Researcher: The target is a DUF2969 family protein from Lactobacillaceae, possibly just one domain of it.

Target sequence: MSKKNQNFTVTLSDEENQTQVKVNDNLVGIIQKNGDIFVGFVGEQRVISSAASVEEALNAILANYNLYH

Starting nanobody, numbered sequentially along the chain: DVQLVESGGGSVQAGGSLRLSCAASGKTSSILQMGWFRQAPGKEREGVAAGSRVSGSTYYADSVKGRFTVSLDNAENTVYLQMNSLKPEDTALYYCAADVLVGSTSLYRIYYYYWGQGTQVTVSS

Predicted complex (target, then binder):
Amino acid sequence: MSKKNQNFTVTLSDEENQTQVKVNDNLVGIIQKNGDIFVGFVGEQRVISSAASVEEALNAILANYNLYH
Amino acid sequence: DVQLVESGGGSVQAGGSLRLSCAASGKTSSILQMGWFRQAPGKEREGVAAGSRVSGSTYYADSVKGRFTVSLDNAENTVYLQMNSLKPEDTALYYCAADVLVGSTSLYRIYYYYWGQGTQVTVSS
Repeated sequence: MSKKNQNFTVTLSDEENQTQVKVNDNLVGIIQKNGDIFVGFVGEQRVISSAASVEEALNAILANYNLYH
Repeated sequence: DVQLVESGGGSVQAGGSLRLSCAASGKTSSILQMGWFRQAPGKEREGVAAGSRVSGSTYYADSVKGRFTVSLDNAENTVYLQMNSLKPEDTALYYCAADVLVGSTSLYRIYYYYWGQGTQVTVSS
């Protein structure tokens, strides 16, 4: 069986009001900038409310998303 | 390419401490961030902690905040996870991860994530 869980690619795509987070082309979350902080969502669930950076919000999204569906 | 090797796993009693290490080799100058994921039997893999080589920022999952500390040694291309006040719920295979930026435009950024093979942590009551 092919090992589709080895390494993976994350794409952050900036839109007007949010950044889409995709893992291997699958949308897994979004990041919204609110002033100087970032809010991260997986689906409708807010997984981080006040990240100091896009990277912190990304890490929260990846921590709360099942990478190996 | 980047290779990651974890070490430092083991068995401890609840309340104990362990320190995990992960050494990176290969094209390590491109690594932006290193961190840790874990997977318990019958559960999905979850993120634990990460540190940026660029900004020095850290991230912790809510379940480990105050107990775990991630740190980076950029000269040795090594990330550490200091795990204190361990609970049976922390029992898992712990994977090191590293990302590199492989594409960037004004509209998007693309990161490639590498994994280690994992090191087992077992916490008994």

Modeller: All structures and binding outcomes here are computed rather than measured.

Researcher: Is S52D, in the binder's CDR2, a neutral change for binding?

Modeller: No, it is predicted to be detrimental. Ser52 has no stable target contact, and the aspartate variant cannot be placed with confidence. A negative charge may be unwelcome near the target's Glu55. The starting design remains the reference.

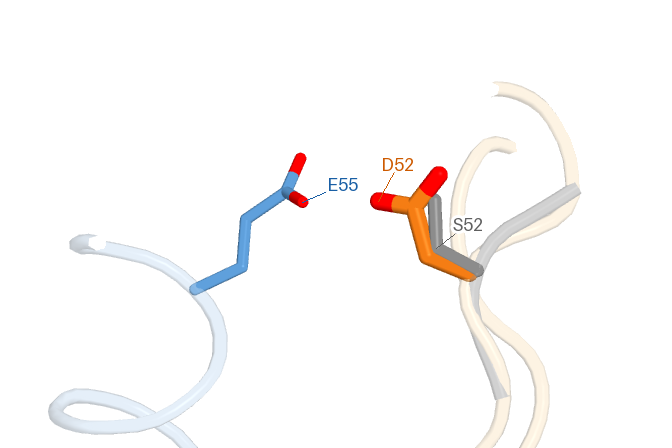
S52D near target Glu55, with the old side chain gray, the new one orange and target residues blue. Here and below, any dashes link polar atoms that lie close in one sampled model; the text goes by what most predictions agree on, which may be fewer bonds.

Researcher: Does Q33Y/Y111W, in CDR1 and CDR3, lose or gain affinity?

Modeller: It loses a great deal of predicted affinity. Binder Gln33 hydrogen-bonds to Asn59 on the target's helix, while Tyr111 pairs its backbone with target Val10 and rests against Leu12. The variant has no reliable pose. Either larger ring might crowd the interface, but this step cannot separate them.

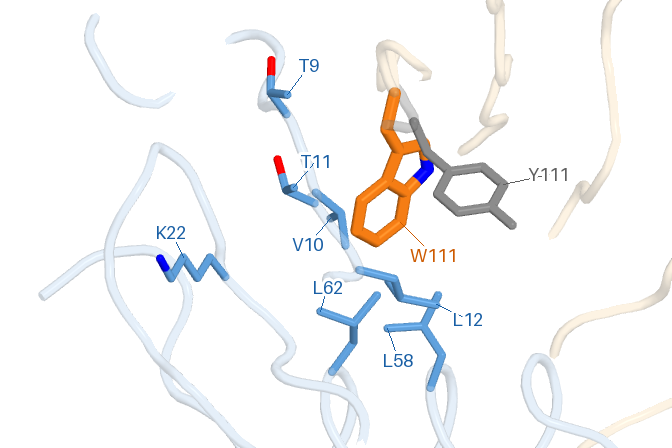
Y111W with target Val10, Leu12, Leu58 and Leu62.

Researcher: Which way does Y112W/Y114R, both in CDR3, shift affinity?

Modeller: Downward; affinity likely drops. Binder Tyr112 packs against and hydrogen-bonds to target Asn7, which Tyr114 only grazes. No trustworthy pose emerges for the variant, so the cause is uncertain.

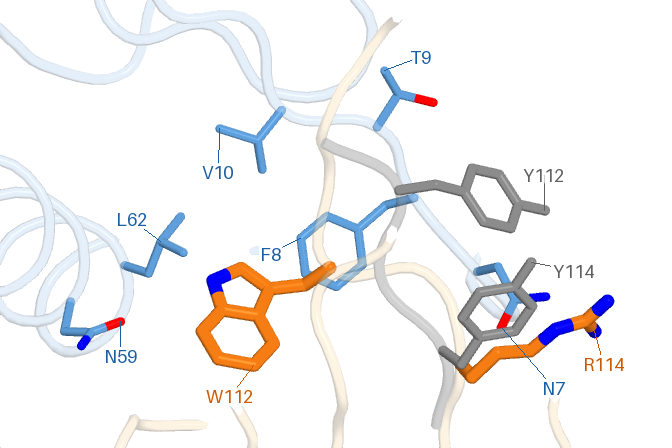
Y112W/Y114R with target Asn7, Phe8 and Thr9.

Researcher: Is S106T/R109Y, also in CDR3, neutral?

Modeller: No, it is predicted to be very detrimental, with no dependable pose. Binder Ser106 only brushes target Asp14, but Arg109 forms a salt bridge with it, besides packing and backbone pairing with Leu12. Tyrosine cannot supply that charge, a plausible but unisolated cause.

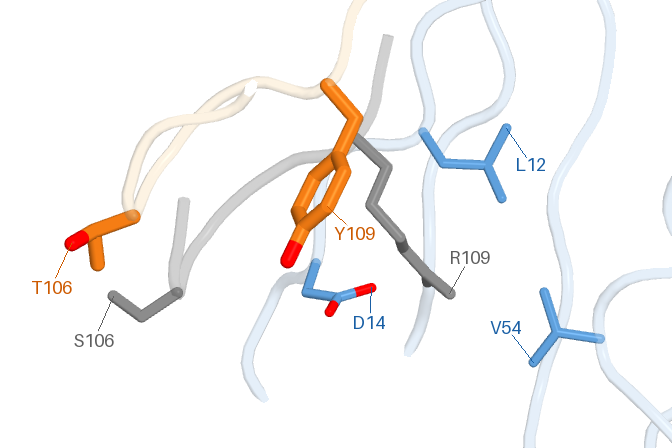
S106T/R109Y with target Leu12, Asp14 and Val54.

Researcher: Does Y112W alone lose or gain affinity?

Modeller: It loses heavily in the prediction, and again the pose is unresolved. This substitution is therefore harmful without Y114R. Tryptophan lacks the tyrosine hydroxyl and may be too bulky beside target Asn7.

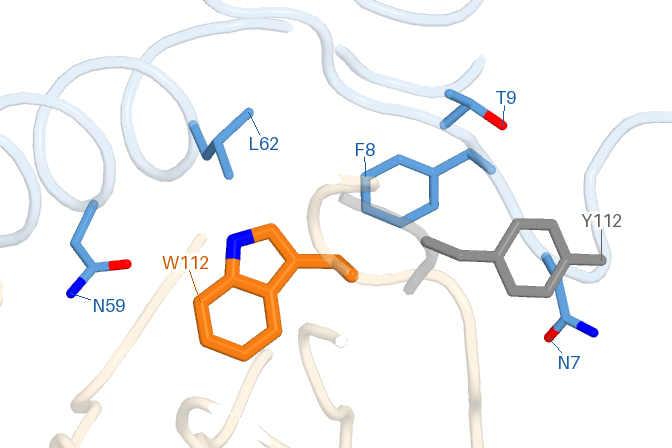
Y112W with target Asn7, Phe8 and Thr9.

Researcher: Where does D99L/L107R, in CDR3, take affinity?

Modeller: Sharply upward in the prediction, and this becomes the reference. Binder Asp99 has no lasting contact, whereas leucine packs against target Leu62, plausibly a better match than a charge for that hydrophobic surface. Arg107 keeps the backbone bond that Leu107 makes to target Asp14.

The pose also shifts. Binder Leu32 now meets target Glu55 and bonds through its backbone to Asn59, and binder Gln33 adds a bond to Asn59's backbone. Framework Phe37 and Glu44 let go of target Leu67 and Asn66, respectively. Neither substitution can take sole credit.

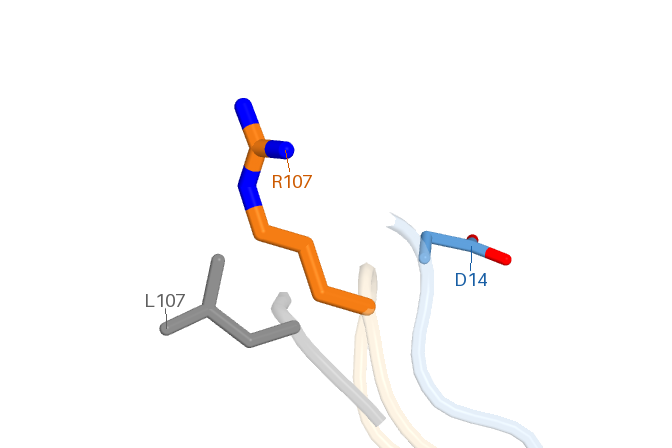
L107R with target Asp14.

Researcher: Is L32Y/Y112T, in CDR1 and CDR3, neutral?

Modeller: No, modelled binding is much weaker. Tyr32 keeps neither of Leu32's contacts with target Glu55 and Asn59, and binder Gln33 loses its bond to Asn59's backbone. At binder position 112, tyrosine's packing against target Thr9 gives way to threonine's against Asn7. The loosened hold of CDR1 on the helix looks the likelier problem.

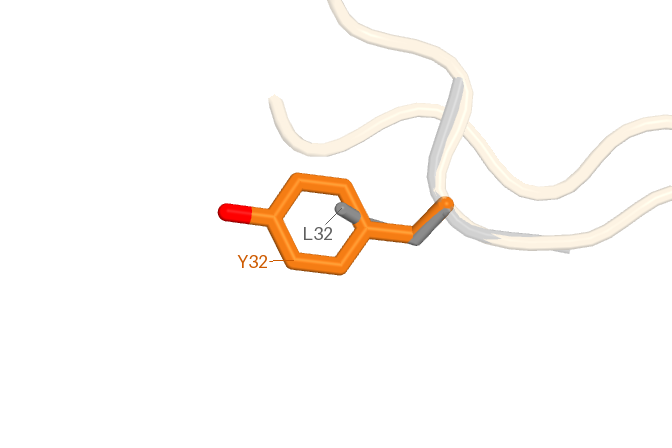
L32Y, with no target residue close enough to draw.

Researcher: Does V54T/R109N, in CDR2 and CDR3, lose or gain?

Modeller: It loses substantial predicted affinity. Binder Val54 lies against target Glu56, and threonine contacts Glu55 instead. Asn109 retains the backbone bond to target Leu12, but loses arginine's packing there and its salt bridge to Asp14. Backbone bonds from binder Leu32 and Arg107 also disappear. Both pairs that replace Arg109 fare badly, suggesting that its length and charge matter.

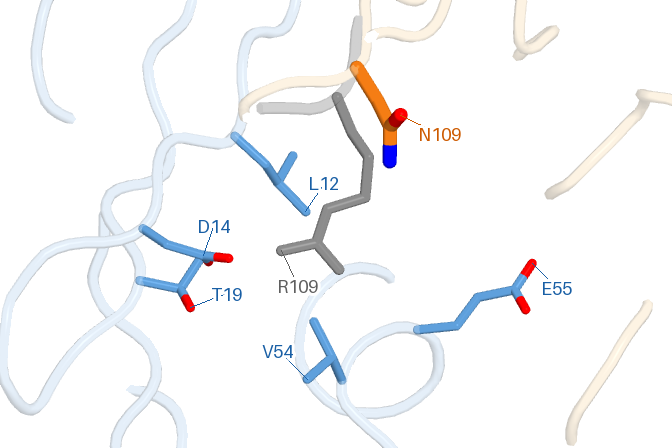
R109N with target Leu12, Asp14 and Glu55.

Researcher: Which way does L32Y/V54Y move affinity?

Modeller: Downward; affinity likely falls steeply. Binder Tyr32 hydrogen-bonds to target Glu55 in place of leucine's contacts, and Tyr54 gives up valine's packing against Glu56. The pose shifts, and despite new contacts elsewhere, binder Ser52 loses the hold it has on target Asn59 in the reference, while Gln33 loses its bond to that backbone. The rings may be too large to sit against the helix.

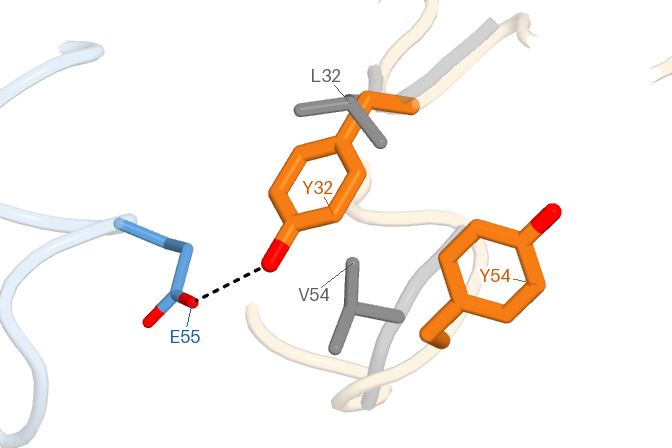
L32Y/V54Y with target Glu55.

Researcher: Is L99I/Y112T, in CDR3, neutral?

Modeller: No, it is predicted to be beneficial, and becomes the reference. Binder Ile99 preserves the packing against target Leu62. Thr112 trades tyrosine's contact with target Thr9 for a hydrogen bond to Phe8's backbone, and binder Leu32 gains packing against Asn59, though Trp115 leaves Phe8. Both new side chains are beta-branched, which may suit an extended backbone. Their shares are unknown, but Y112T's presence here points toward L32Y as the earlier liability.

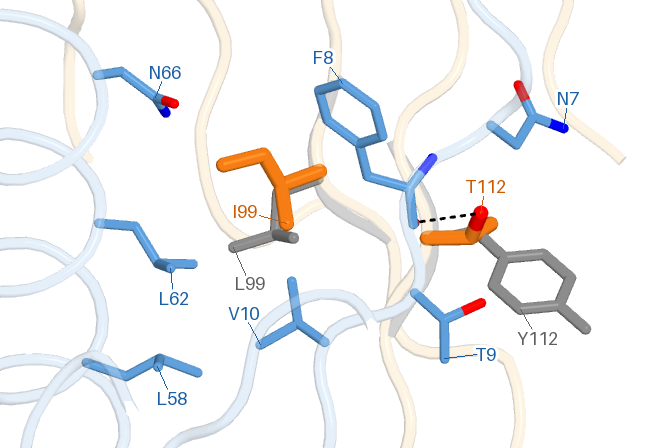
L99I/Y112T with target Phe8, Thr9 and Leu62.

Researcher: Does S106G, in CDR3, lose or gain affinity?

Modeller: It gains predicted affinity and is the new reference. Serine scarcely reaches target Asp14, and glycine makes no stable contact. However, neighbouring binder Arg107 now hydrogen-bonds to target Ser13, packs against Asp14 and forms a salt bridge with Glu15. Glycine's backbone freedom may let the loop settle more favorably.

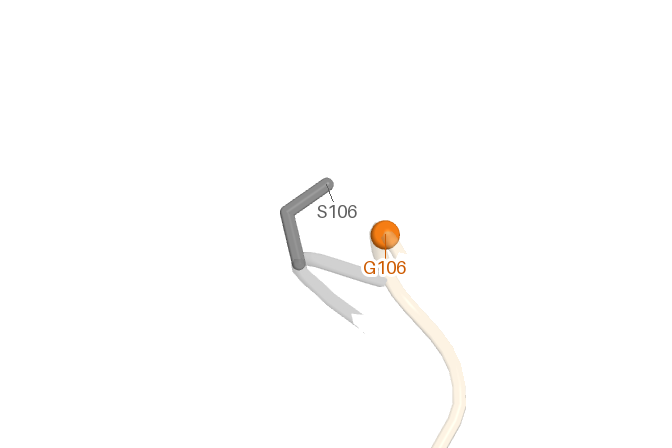
S106G, with no target residue near enough to show.

Researcher: What direction do you expect for Q33Y/T112M?

Modeller: Downward, by a large predicted margin. Binder Tyr33 leans on target Glu55 and Glu56, abandoning glutamine's bonds to Asn59. Met112 packs against target Asn7 and Phe8 but has no hydroxyl to replace threonine's bond. The pose moves, and binder Leu32 loses target Leu58 and Asn59. Added packing apparently fails to make up for these anchors.

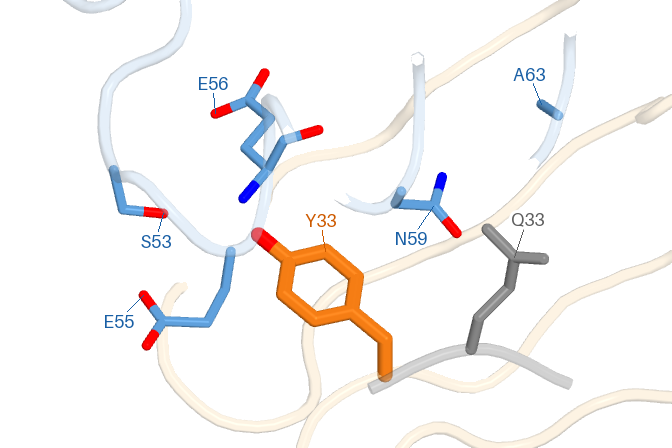
Q33Y with target Glu55, Glu56 and Asn59.

Researcher: Is R107G/Y113Q, in CDR3, neutral?

Modeller: No, it is predicted to be detrimental. Binder Gly107 keeps only the backbone bond to target Asp14. Tyr113 pairs with the backbone of target Phe8, packs among Phe8, Val10 and Asn66, and hydrogen-bonds to Asn66, whereas glutamine retains just the Phe8 packing. Either loss could matter, though the ring's link between strand and helix seems hard to replace.

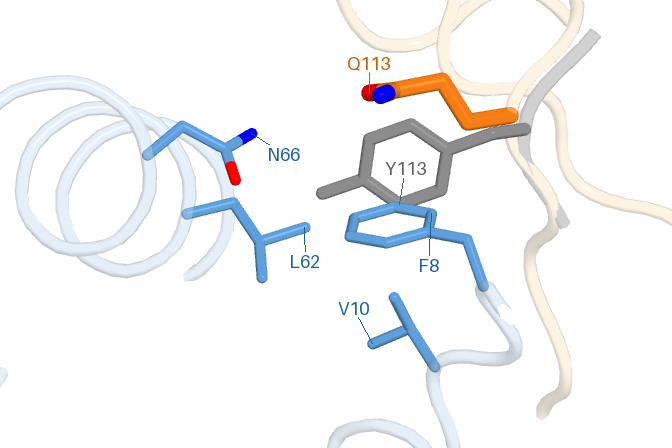
Y113Q with target Phe8, Val10, Leu62 and Asn66.

Researcher: Does Q33Y/Y113N lose or gain?

Modeller: It loses much of its predicted affinity, and no convincing pose remains. It replaces both binder Gln33, which grips target Asn59, and the ring spanning target Phe8, Val10 and Asn66. Asparagine is probably too small for that space, though every pair containing Q33Y does badly.

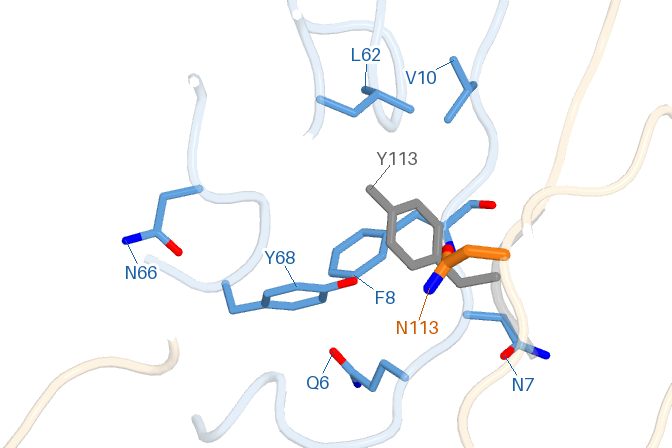
Y113N with target Phe8, Val10, Leu62 and Asn66.

Researcher: Which way does R107P/Y113F shift affinity?

Modeller: Downward; affinity likely drops sharply. Binder Pro107 keeps the backbone bond and packing with target Asp14, but loses Ser13 and Glu15. Phe113 stays paired with target Phe8 and packs against Leu62, but loses Val10 and, lacking a hydroxyl, the bond to Asn66. Binder Arg109 also loses a salt bridge it has with target Glu55 in the reference.

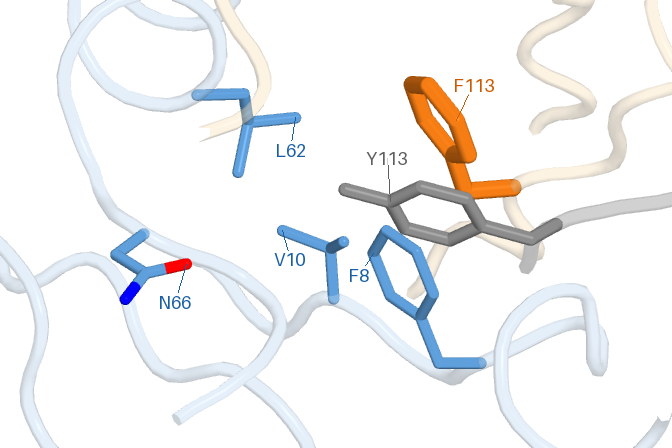
Y113F with target Phe8, Val10, Leu62 and Asn66.

Researcher: Is G106S/R107P neutral?

Modeller: Yes, about neutral in the prediction, so the reference stays. Neither residue at binder position 106 holds the target, and Pro107 again keeps only the Asp14 contacts. Arginine's bonds to target Ser13 and Glu15 thus seem dispensable, perhaps because proline steadies the loop. This points to Y113F in the previous step, although position 106 differs too.

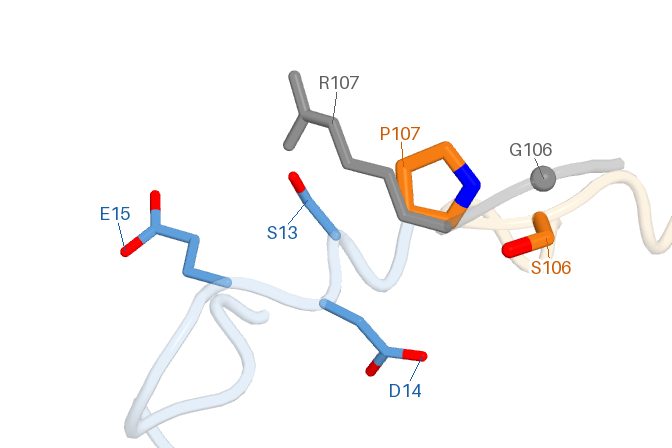
G106S/R107P with target Ser13, Asp14 and Glu15.

Researcher: Does S52T/T112S, in CDR2 and CDR3, lose or gain?

Modeller: It loses predicted affinity. Binder Thr52 still packs against target Asn59 but lacks serine's hydrogen bond, and Leu32's backbone bond there goes too. Ser112 only skims target Phe8 and Thr9, losing threonine's bond to Phe8's backbone. Both hydroxyls survive, so adding or removing a methyl group may be enough to misplace them.

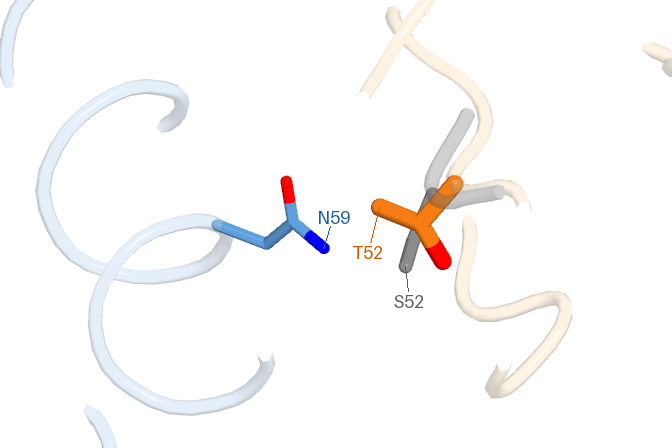
S52T with target Asn59.

Researcher: Which design is best overall?

Modeller: The reference from the S106G step, carrying D99I/S106G/L107R/Y112T relative to the start. It is predicted to bind far better, with a confidently modelled interface.

Its sequence is: DVQLVESGGGSVQAGGSLRLSCAASGKTSSILQMGWFRQAPGKEREGVAAGSRVSGSTYYADSVKGRFTVSLDNAENTVYLQMNSLKPEDTALYYCAAIVLVGSTGRYRIYTYYWGQGTQVTVSS

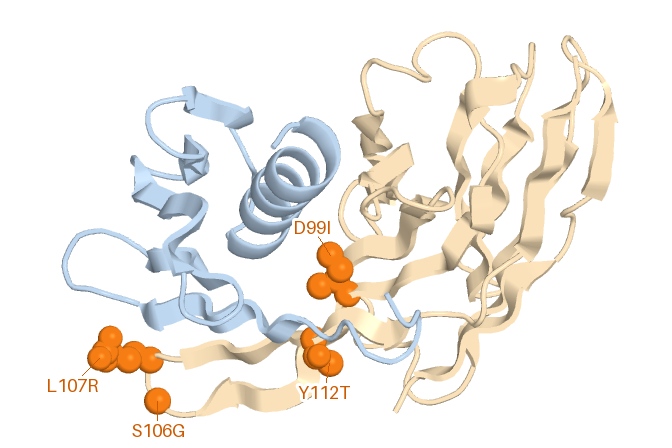
The final complex, with the target pale blue, the binder pale orange and side chains that differ from the start as orange spheres.

Researcher: What does this target want from a binder?

Modeller: The predictions favor a CDR3 running along the target's strand, with binder positions 113, 111, 109 and 107 pairing through their backbones with target Phe8, Val10, Leu12 and Asp14. They favor tyrosine at binder 113 to reach target Asn66, arginine at 109 between target Asp14 and Glu55, and threonine at 112 for the target's backbone. Binder Tyr111 covers target Leu12 and Leu58. The loop tip is more tolerant, with Gly106/Arg107 and Ser106/Pro107 faring alike.

On the helix, they favor an aliphatic side chain at binder 99 against target Leu62, binder Leu32, Gln33 and Ser52 around target Asn59, and binder Val54 against target Glu56. They disfavor aspartate at binder 52, tryptophan at 112, aromatic rings at 32, 33 or 54, and replacing Arg109 or Tyr113, although only the first two are seen as single substitutions.